# Side-chain swaps in a minibinder against NAD(P)H oxidoreductase

A glutamine on one strand of the target, NAD(P)H oxidoreductase, stood out in this site, forming hydrogen bonds to both a helix and a strand of a 94-residue minibinder. All structures and binding effects described here were predicted by computation, and none was measured experimentally.

Target sequence: MEVRYLYDLYPDGKIDVAAEQAALEKTDRIVLQFPMQWYSTPPLLKQWLDDVLTYGWSHGGETQALRDKQLMLAVSLGGAESAYQPDGAAGHTVGEYLLSFETISGYLGMNYIKPFITGGSATITDEEIAAQVEQYKTVLA

Starting binder: GDDDDDDDDREKRRQRQQLRDAWRLQQALGEAAEELARAFDRIERRLPGPAAAAFARARLLVLVGNVRFSSADGFEAWLDDWSRRFDEARRRRR

Folding the sequences together gives this model.
Amino acid sequence: MEVRYLYDLYPDGKIDVAAEQAALEKTDRIVLQFPMQWYSTPPLLKQWLDDVLTYGWSHGGETQALRDKQLMLAVSLGGAESAYQPDGAAGHTVGEYLLSFETISGYLGMNYIKPFITGGSATITDEEIAAQVEQYKTVLA
Amino acid sequence: GDDDDDDDDREKRRQRQQLRDAWRLQQALGEAAEELARAFDRIERRLPGPAAAAFARARLLVLVGNVRFSSADGFEAWLDDWSRRFDEARRRRR
Repeated sequence: MEVRYLYDLYPDGKIDVAAEQAALEKTDRIVLQFPMQWYSTPPLLKQWLDDVLTYGWSHGGETQALRDKQLMLAVSLGGAESAYQPDGAAGHTVGEYLLSFETISGYLGMNYIKPFITGGSATITDEEIAAQVEQYKTVLA
Repeated sequence: GDDDDDDDDREKRRQRQQLRDAWRLQQALGEAAEELARAFDRIERRLPGPAAAAFARARLLVLVGNVRFSSADGFEAWLDDWSRRFDEARRRRR
């Protein structure tokens, strides 16, 4: 099991595609852990998707390097998760904001797993962090 | 005026605290994943071949898409840079 910190690995934004593809090939379960920013990912994670998921490796042709692997998102929200409803401040569910990842998963032949969501991160207490940590360990096991 | 500066300063402090709390959560979740990774590595090394293969298939890549999680100093440097950008944007509104 490997934990990769994208911003530590690539502080200049120069992603080593071969290294990332090699890391992905070694695992059956991929978790993308990120805070939601403007209803999407931080920019380097978006760049990682664009650069690493190349034609002829992840899709297009005979190679489908991510086929049958699991994809799970672990997403934190600044606002409360309850605000992510048609009648809430966000106007849509979290799942609706993450639909592009479900579609990517399907396109690459991956198994899309129920996301792990932590709401209210902007006001989260130490006790709430500890509770989320225990739940996260359970889901990751 | 001065009232606008006081409101901007309060808003800046509020946003800094929100960013710090959000970072603390992401750091704690990443550390939890690292702890579990070390535990899985210890278990896998002790298993016979078929069970070790099952753990290998359960291997997990956690890719964290946020500002640095490996160093509180790195996060604080980023937050200070954010503060300078906030102040610069405030001056441009004048």

The binder's first helix lay against the target's C-terminal region, while its strand paired with the target strands containing R4 and that glutamine, Q33. Each step made swaps in the best binder so far, called the reference, and was compared with it.

## Step 1: G30→K

Binder G30, in the first helix, hydrogen-bonded through its backbone to target Y5. Lysine here was predicted to be deleterious. It rested against Y5 without that bond, suggesting that a long side chain hindered the helix's close approach.

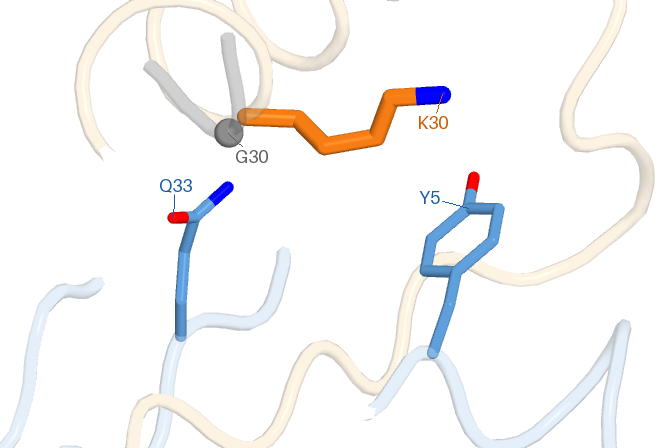
G30→K near target Y5 and Q33, with the old side chain gray, the new one orange and target residues blue. Dashes in these pictures mark polar contacts in a single prediction; some don't hold up in repeat predictions, and the text doesn't count them.

## Step 2: L61→D

On the binder strand, L61 lay against target R4 and paired its backbone with target R29 and V31. The swap gave a large predicted loss. Aspartate contacted only target T27, and neighboring binder L60 also lost its backbone bond to target E2. A charged residue with low strand propensity probably disrupted the pairing.

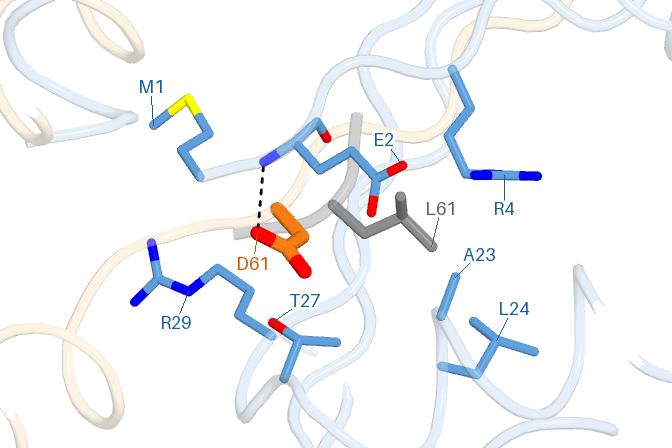
L61→D with target residues including R4, T27 and R29.

## Step 3: L60→V

Binder L60, also on the strand, touched target M1, R29, V31 and L140 and shared a backbone bond with target E2. Valine was predicted to be neutral and was not kept. It no longer reached V31 or L140 but preserved the backbone bond, so leucine's full length appeared dispensable.

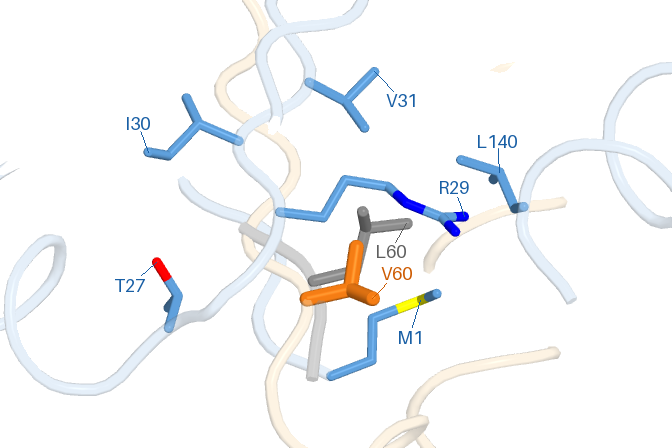
L60→V beside target M1, R29, V31 and L140.

## Step 4: A33→M

Binder A33, in the first helix, only grazed target M1, V3 and L140. The methionine variant was a poorer predicted binder. It reached target M1, Y136, K137 and L140, while binder L36 lost contact with L140. Crowding may have outweighed the added hydrophobic contact.

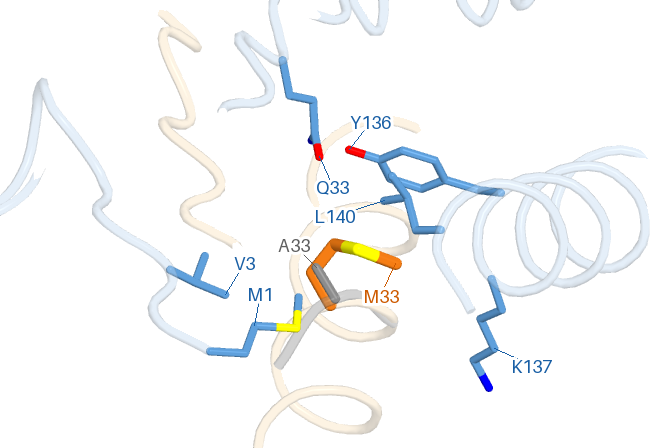
A33→M among target M1, Y136, K137 and L140.

## Step 5: Q26→E and L60→T

Binder Q26, in the first helix, hydrogen-bonded to target Q33 and S76 and touched target F34 and P35. Binder L60 sat against target M1, R29, V31 and L140. The pair of swaps was favored by the calculation, and this design became the reference.

Glutamate preserved the hydrogen bonds of the glutamine it replaced. Threonine, which suits strands and carries a hydroxyl, kept the backbone bond to target E2 and added a hydrogen bond to target R29. Binder A58 and R59 also gained backbone bonds to target D28. This polar network may explain the gain, although neither swap was tested alone.

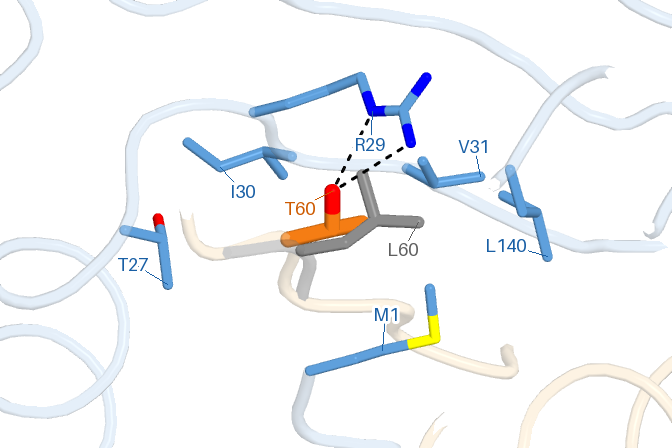
L60→T near target M1, T27 and R29.

## Step 6: L29→K and A32→Q

In the binder's first helix, L29 nestled against target V133 and Y136, and A32 against target K137. The double swap was predicted to be strongly deleterious. Lysine touched target Q33 and Y136, glutamine touched target V133 and K137, and the salt bridge from binder E35 to K137 disappeared. Placing a charge on a hydrophobic patch was a plausible cause, but the larger residue at position 32 could have contributed.

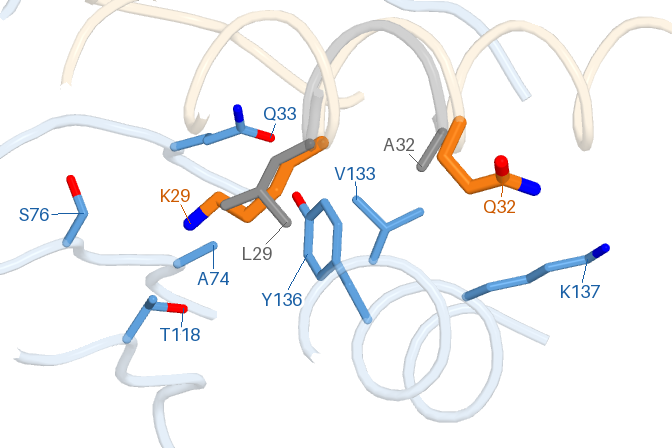
L29→K and A32→Q with target Q33, V133, Y136 and K137.

## Step 7: G65→L

Binder G65, in the loop after the strand, paired its backbone with target Q33. Leucine brought no appreciable predicted change and was not retained. It kept that bond and reached target L6, Y7, F34, L44 and L45. Losses elsewhere, including a salt bridge between binder R68 and target D8, may have offset the new packing.

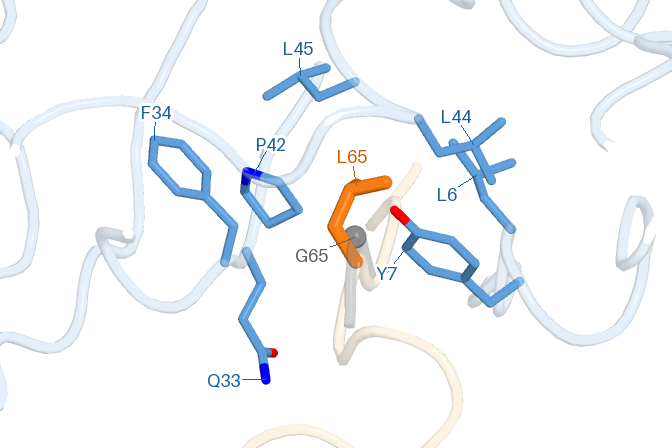
G65→L among target L6, Y7, F34, L44 and L45.

## Step 8: D21→N

Binder D21, in the first helix, made only glancing contact with the target loop from S121 to I124. The asparagine variant was a better predicted binder and became the reference, with E26 and T60 still in place. The new residue lay against target A122 and hydrogen-bonded to its backbone. An amide can donate a hydrogen bond where a carboxylate cannot, which probably suited this loop.

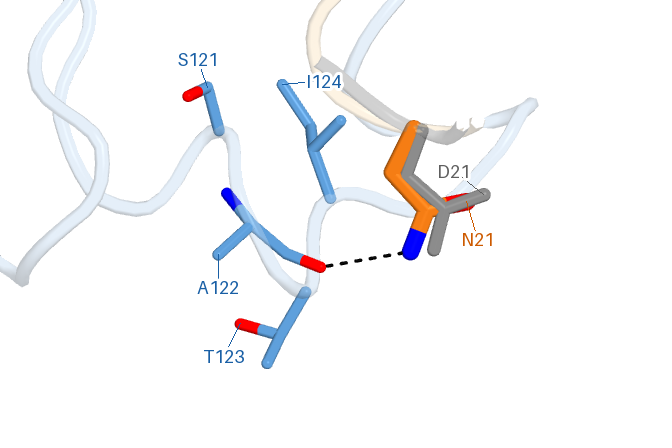
D21→N beside target S121, A122, T123 and I124.

## Step 9: L36→Y and N66→Y

Binder L36, in the first helix, contacted target M1, K137 and L140, and binder loop residue N66 touched target P35. Together, the tyrosines were disfavored by the calculation. Y36 exchanged K137 for target A141, which binder F40 ceased to touch, while Y66 stayed on P35. The ring at position 36 may have competed with F40, but the two swaps were not separated.

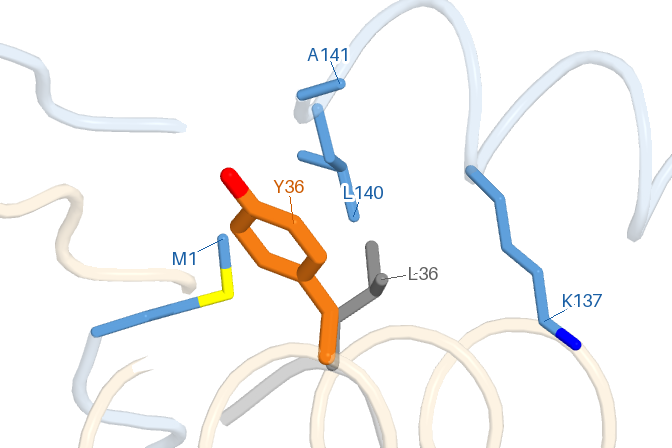
L36→Y near target M1, K137, L140 and A141.

## Step 10: V67→G and R68→N

In the binder loop, V67 touched target Y7, and R68 touched target Y5 and D8. The combination was predicted to be neutral, leaving the reference unchanged. Neither new residue held a firm contact, but binder S70 now met Y5 and hydrogen-bonded to D8, perhaps compensating.

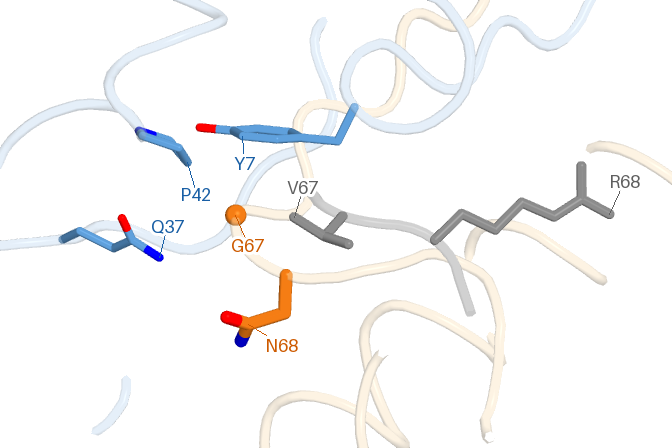
V67→G and R68→N with target Y7, Q37 and P42, the old binder overlaid on the new pose.

## Step 11: V67→G

Binder V67, which rested on target Y7, was next swapped alone. The calculation showed no clear preference, and valine stayed. Glycine scarcely reached Y7, and binder S70 again bonded to target D8. The valine contact seemed to be minor or replaceable.

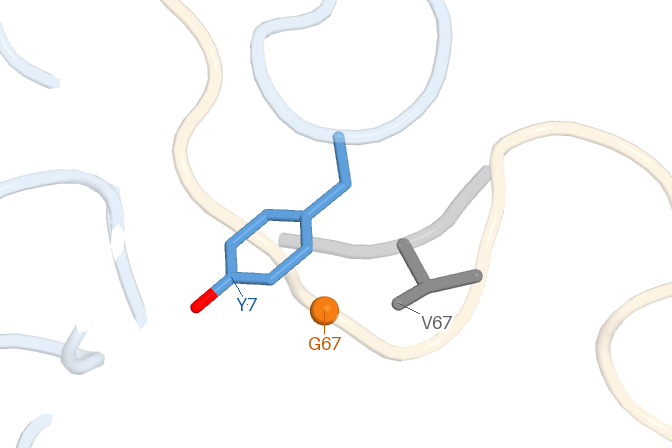
V67→G beside target Y7.

## Step 12: G65→A

Alanine replaced binder G65, the backbone partner of target Q33. Neither a predicted gain nor a loss followed, and glycine remained. Alanine kept the bond and touched target L45, while contacts elsewhere shifted. As with leucine, extra hydrophobic contact here appeared to bring no net benefit.

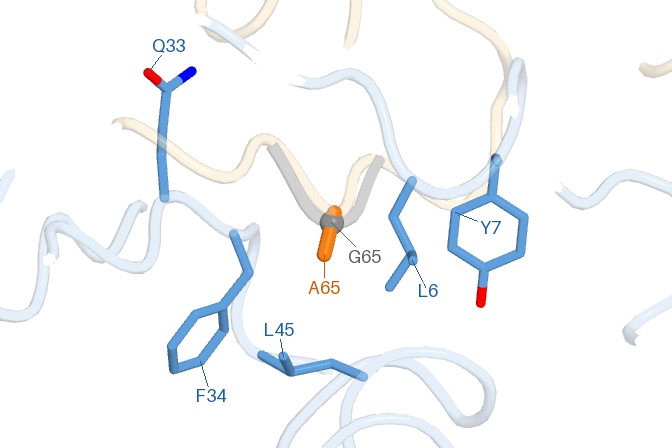
G65→A near target Q33, F34 and L45.

## Step 13: A22→E and R68→N

Binder A22, in the first helix, only brushed target S121, while binder R68 lay against target Y5 and D8. This variant was a comparable predicted binder and was not adopted. Glutamate reached target P35, asparagine grazed target Y7, and binder S70 took up Y5 and D8. The loop apparently traded one set of contacts for another.

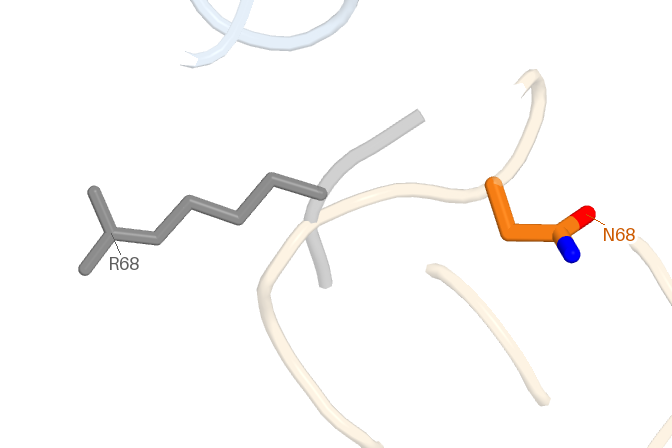
R68→N with the old binder overlaid on the new pose and no target residue near enough to draw.

## Step 14: N21→W and V62→D

Binder N21 hydrogen-bonded to the backbone of target A122. Binder V62, in mid-strand, paired with target E2 and R4 and sat against target V3 and V31. A large predicted loss resulted.

Tryptophan touched target S121 and A122 without the hydrogen bond. Aspartate lost valine's pairing and hydrophobic contacts, lying instead against target T27 and near the like charge of E2. The resemblance to step 2 suggested strand disruption, although the tryptophan may have shared the blame.

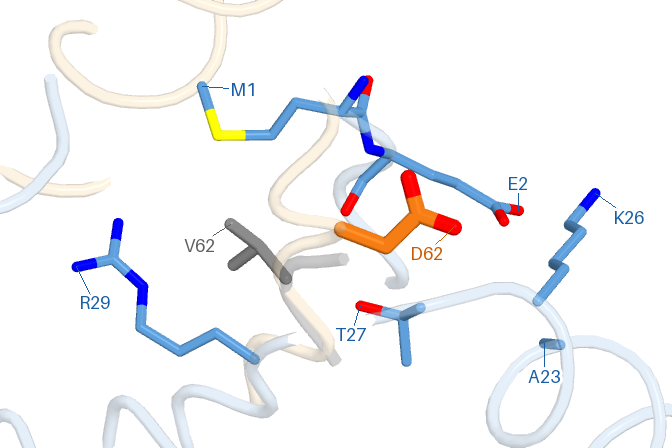
V62→D with target M1, E2, T27 and R29, the old binder overlaid on the new pose.

## Step 15: E34→S

Binder E34, in the first helix, touched target V3 and Y5 and hydrogen-bonded to the latter. Serine was predicted to be neutral and was not carried forward. It kept only the hydrogen bond, implying that glutamate's length and charge mattered little.

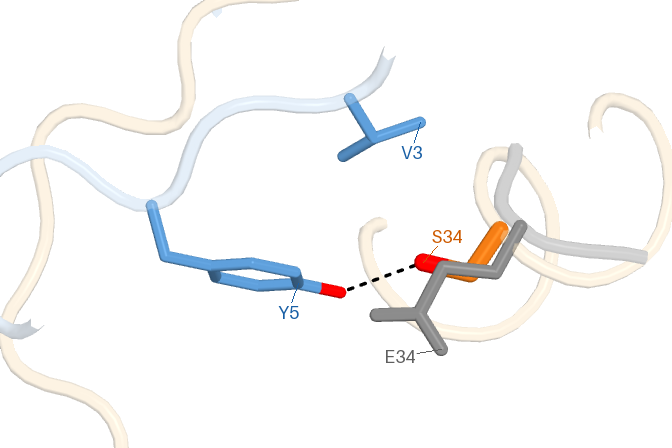
E34→S beside target V3 and Y5.

## Step 16: R68→N

Binder R68, in contact with target Y5 and D8, was swapped on its own. The calculation neither favored nor disfavored asparagine, and the reference stood. The new residue made no lasting target contact, and binder S70 again engaged Y5 and D8, consistent with the compensation inferred earlier.

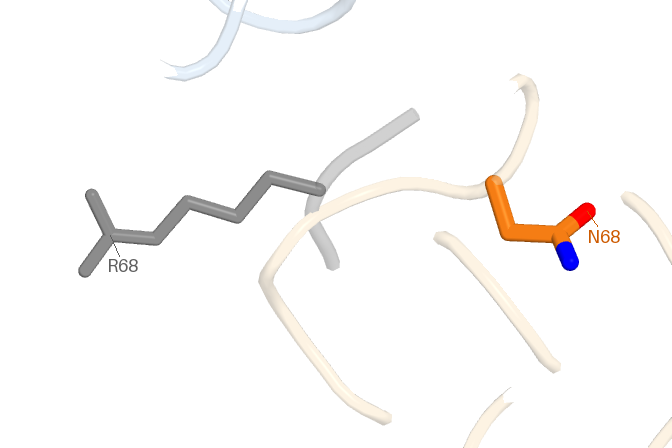
R68→N with the old binder superimposed on the new pose and no target residue within drawing range.

## The design with D21→N, Q26→E and L60→T

The best design overall was the one from step 8. It was a better predicted binder than the starting design, and its interface was modelled with confidence.

Final binder: GDDDDDDDDREKRRQRQQLRNAWRLEQALGEAAEELARAFDRIERRLPGPAAAAFARARTLVLVGNVRFSSADGFEAWLDDWSRRFDEARRRRR

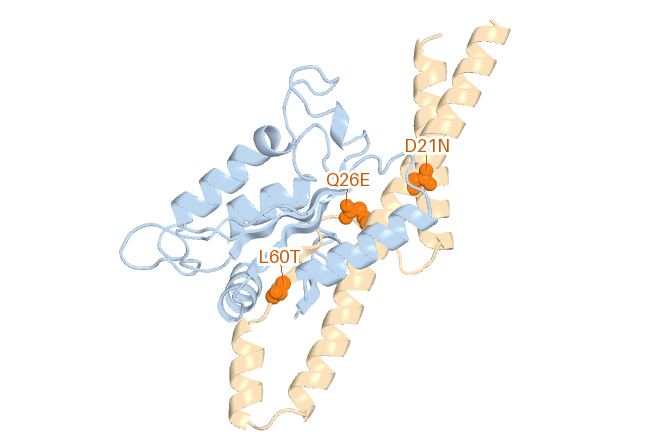
The whole final complex, with the target pale blue, the binder pale orange and the side chains changed by D21→N, Q26→E and L60→T as orange spheres.

The predictions favored a binder strand, positions 60 to 64, paired with target strands on both sides and hydrophobic from L61 to V64. Both designs with aspartate in that stretch fared far worse. Position 60 accepted smaller, branched residues, and threonine bonding to target R29 was favored together with binder E26, which bonded to target Q33 and S76.

Along the first helix, the calculation preferred a neutral amide at position 21, facing target A122, and small residues at 30 and 33. Binder L25, never varied, joined L29 and L36 in covering hydrophobic target surface. Lysine at 29 and tyrosine at 36 each belonged to a disfavored pair. Position 34 accepted a shorter hydrogen-bonding residue, and loop positions 65, 67 and 68 tolerated the swaps tried without gain. Overall, the predictions favored intact strand pairing and well-placed hydrogen bonds, and argued against charge at hydrophobic contacts or extra bulk where the helix already lay close to the target.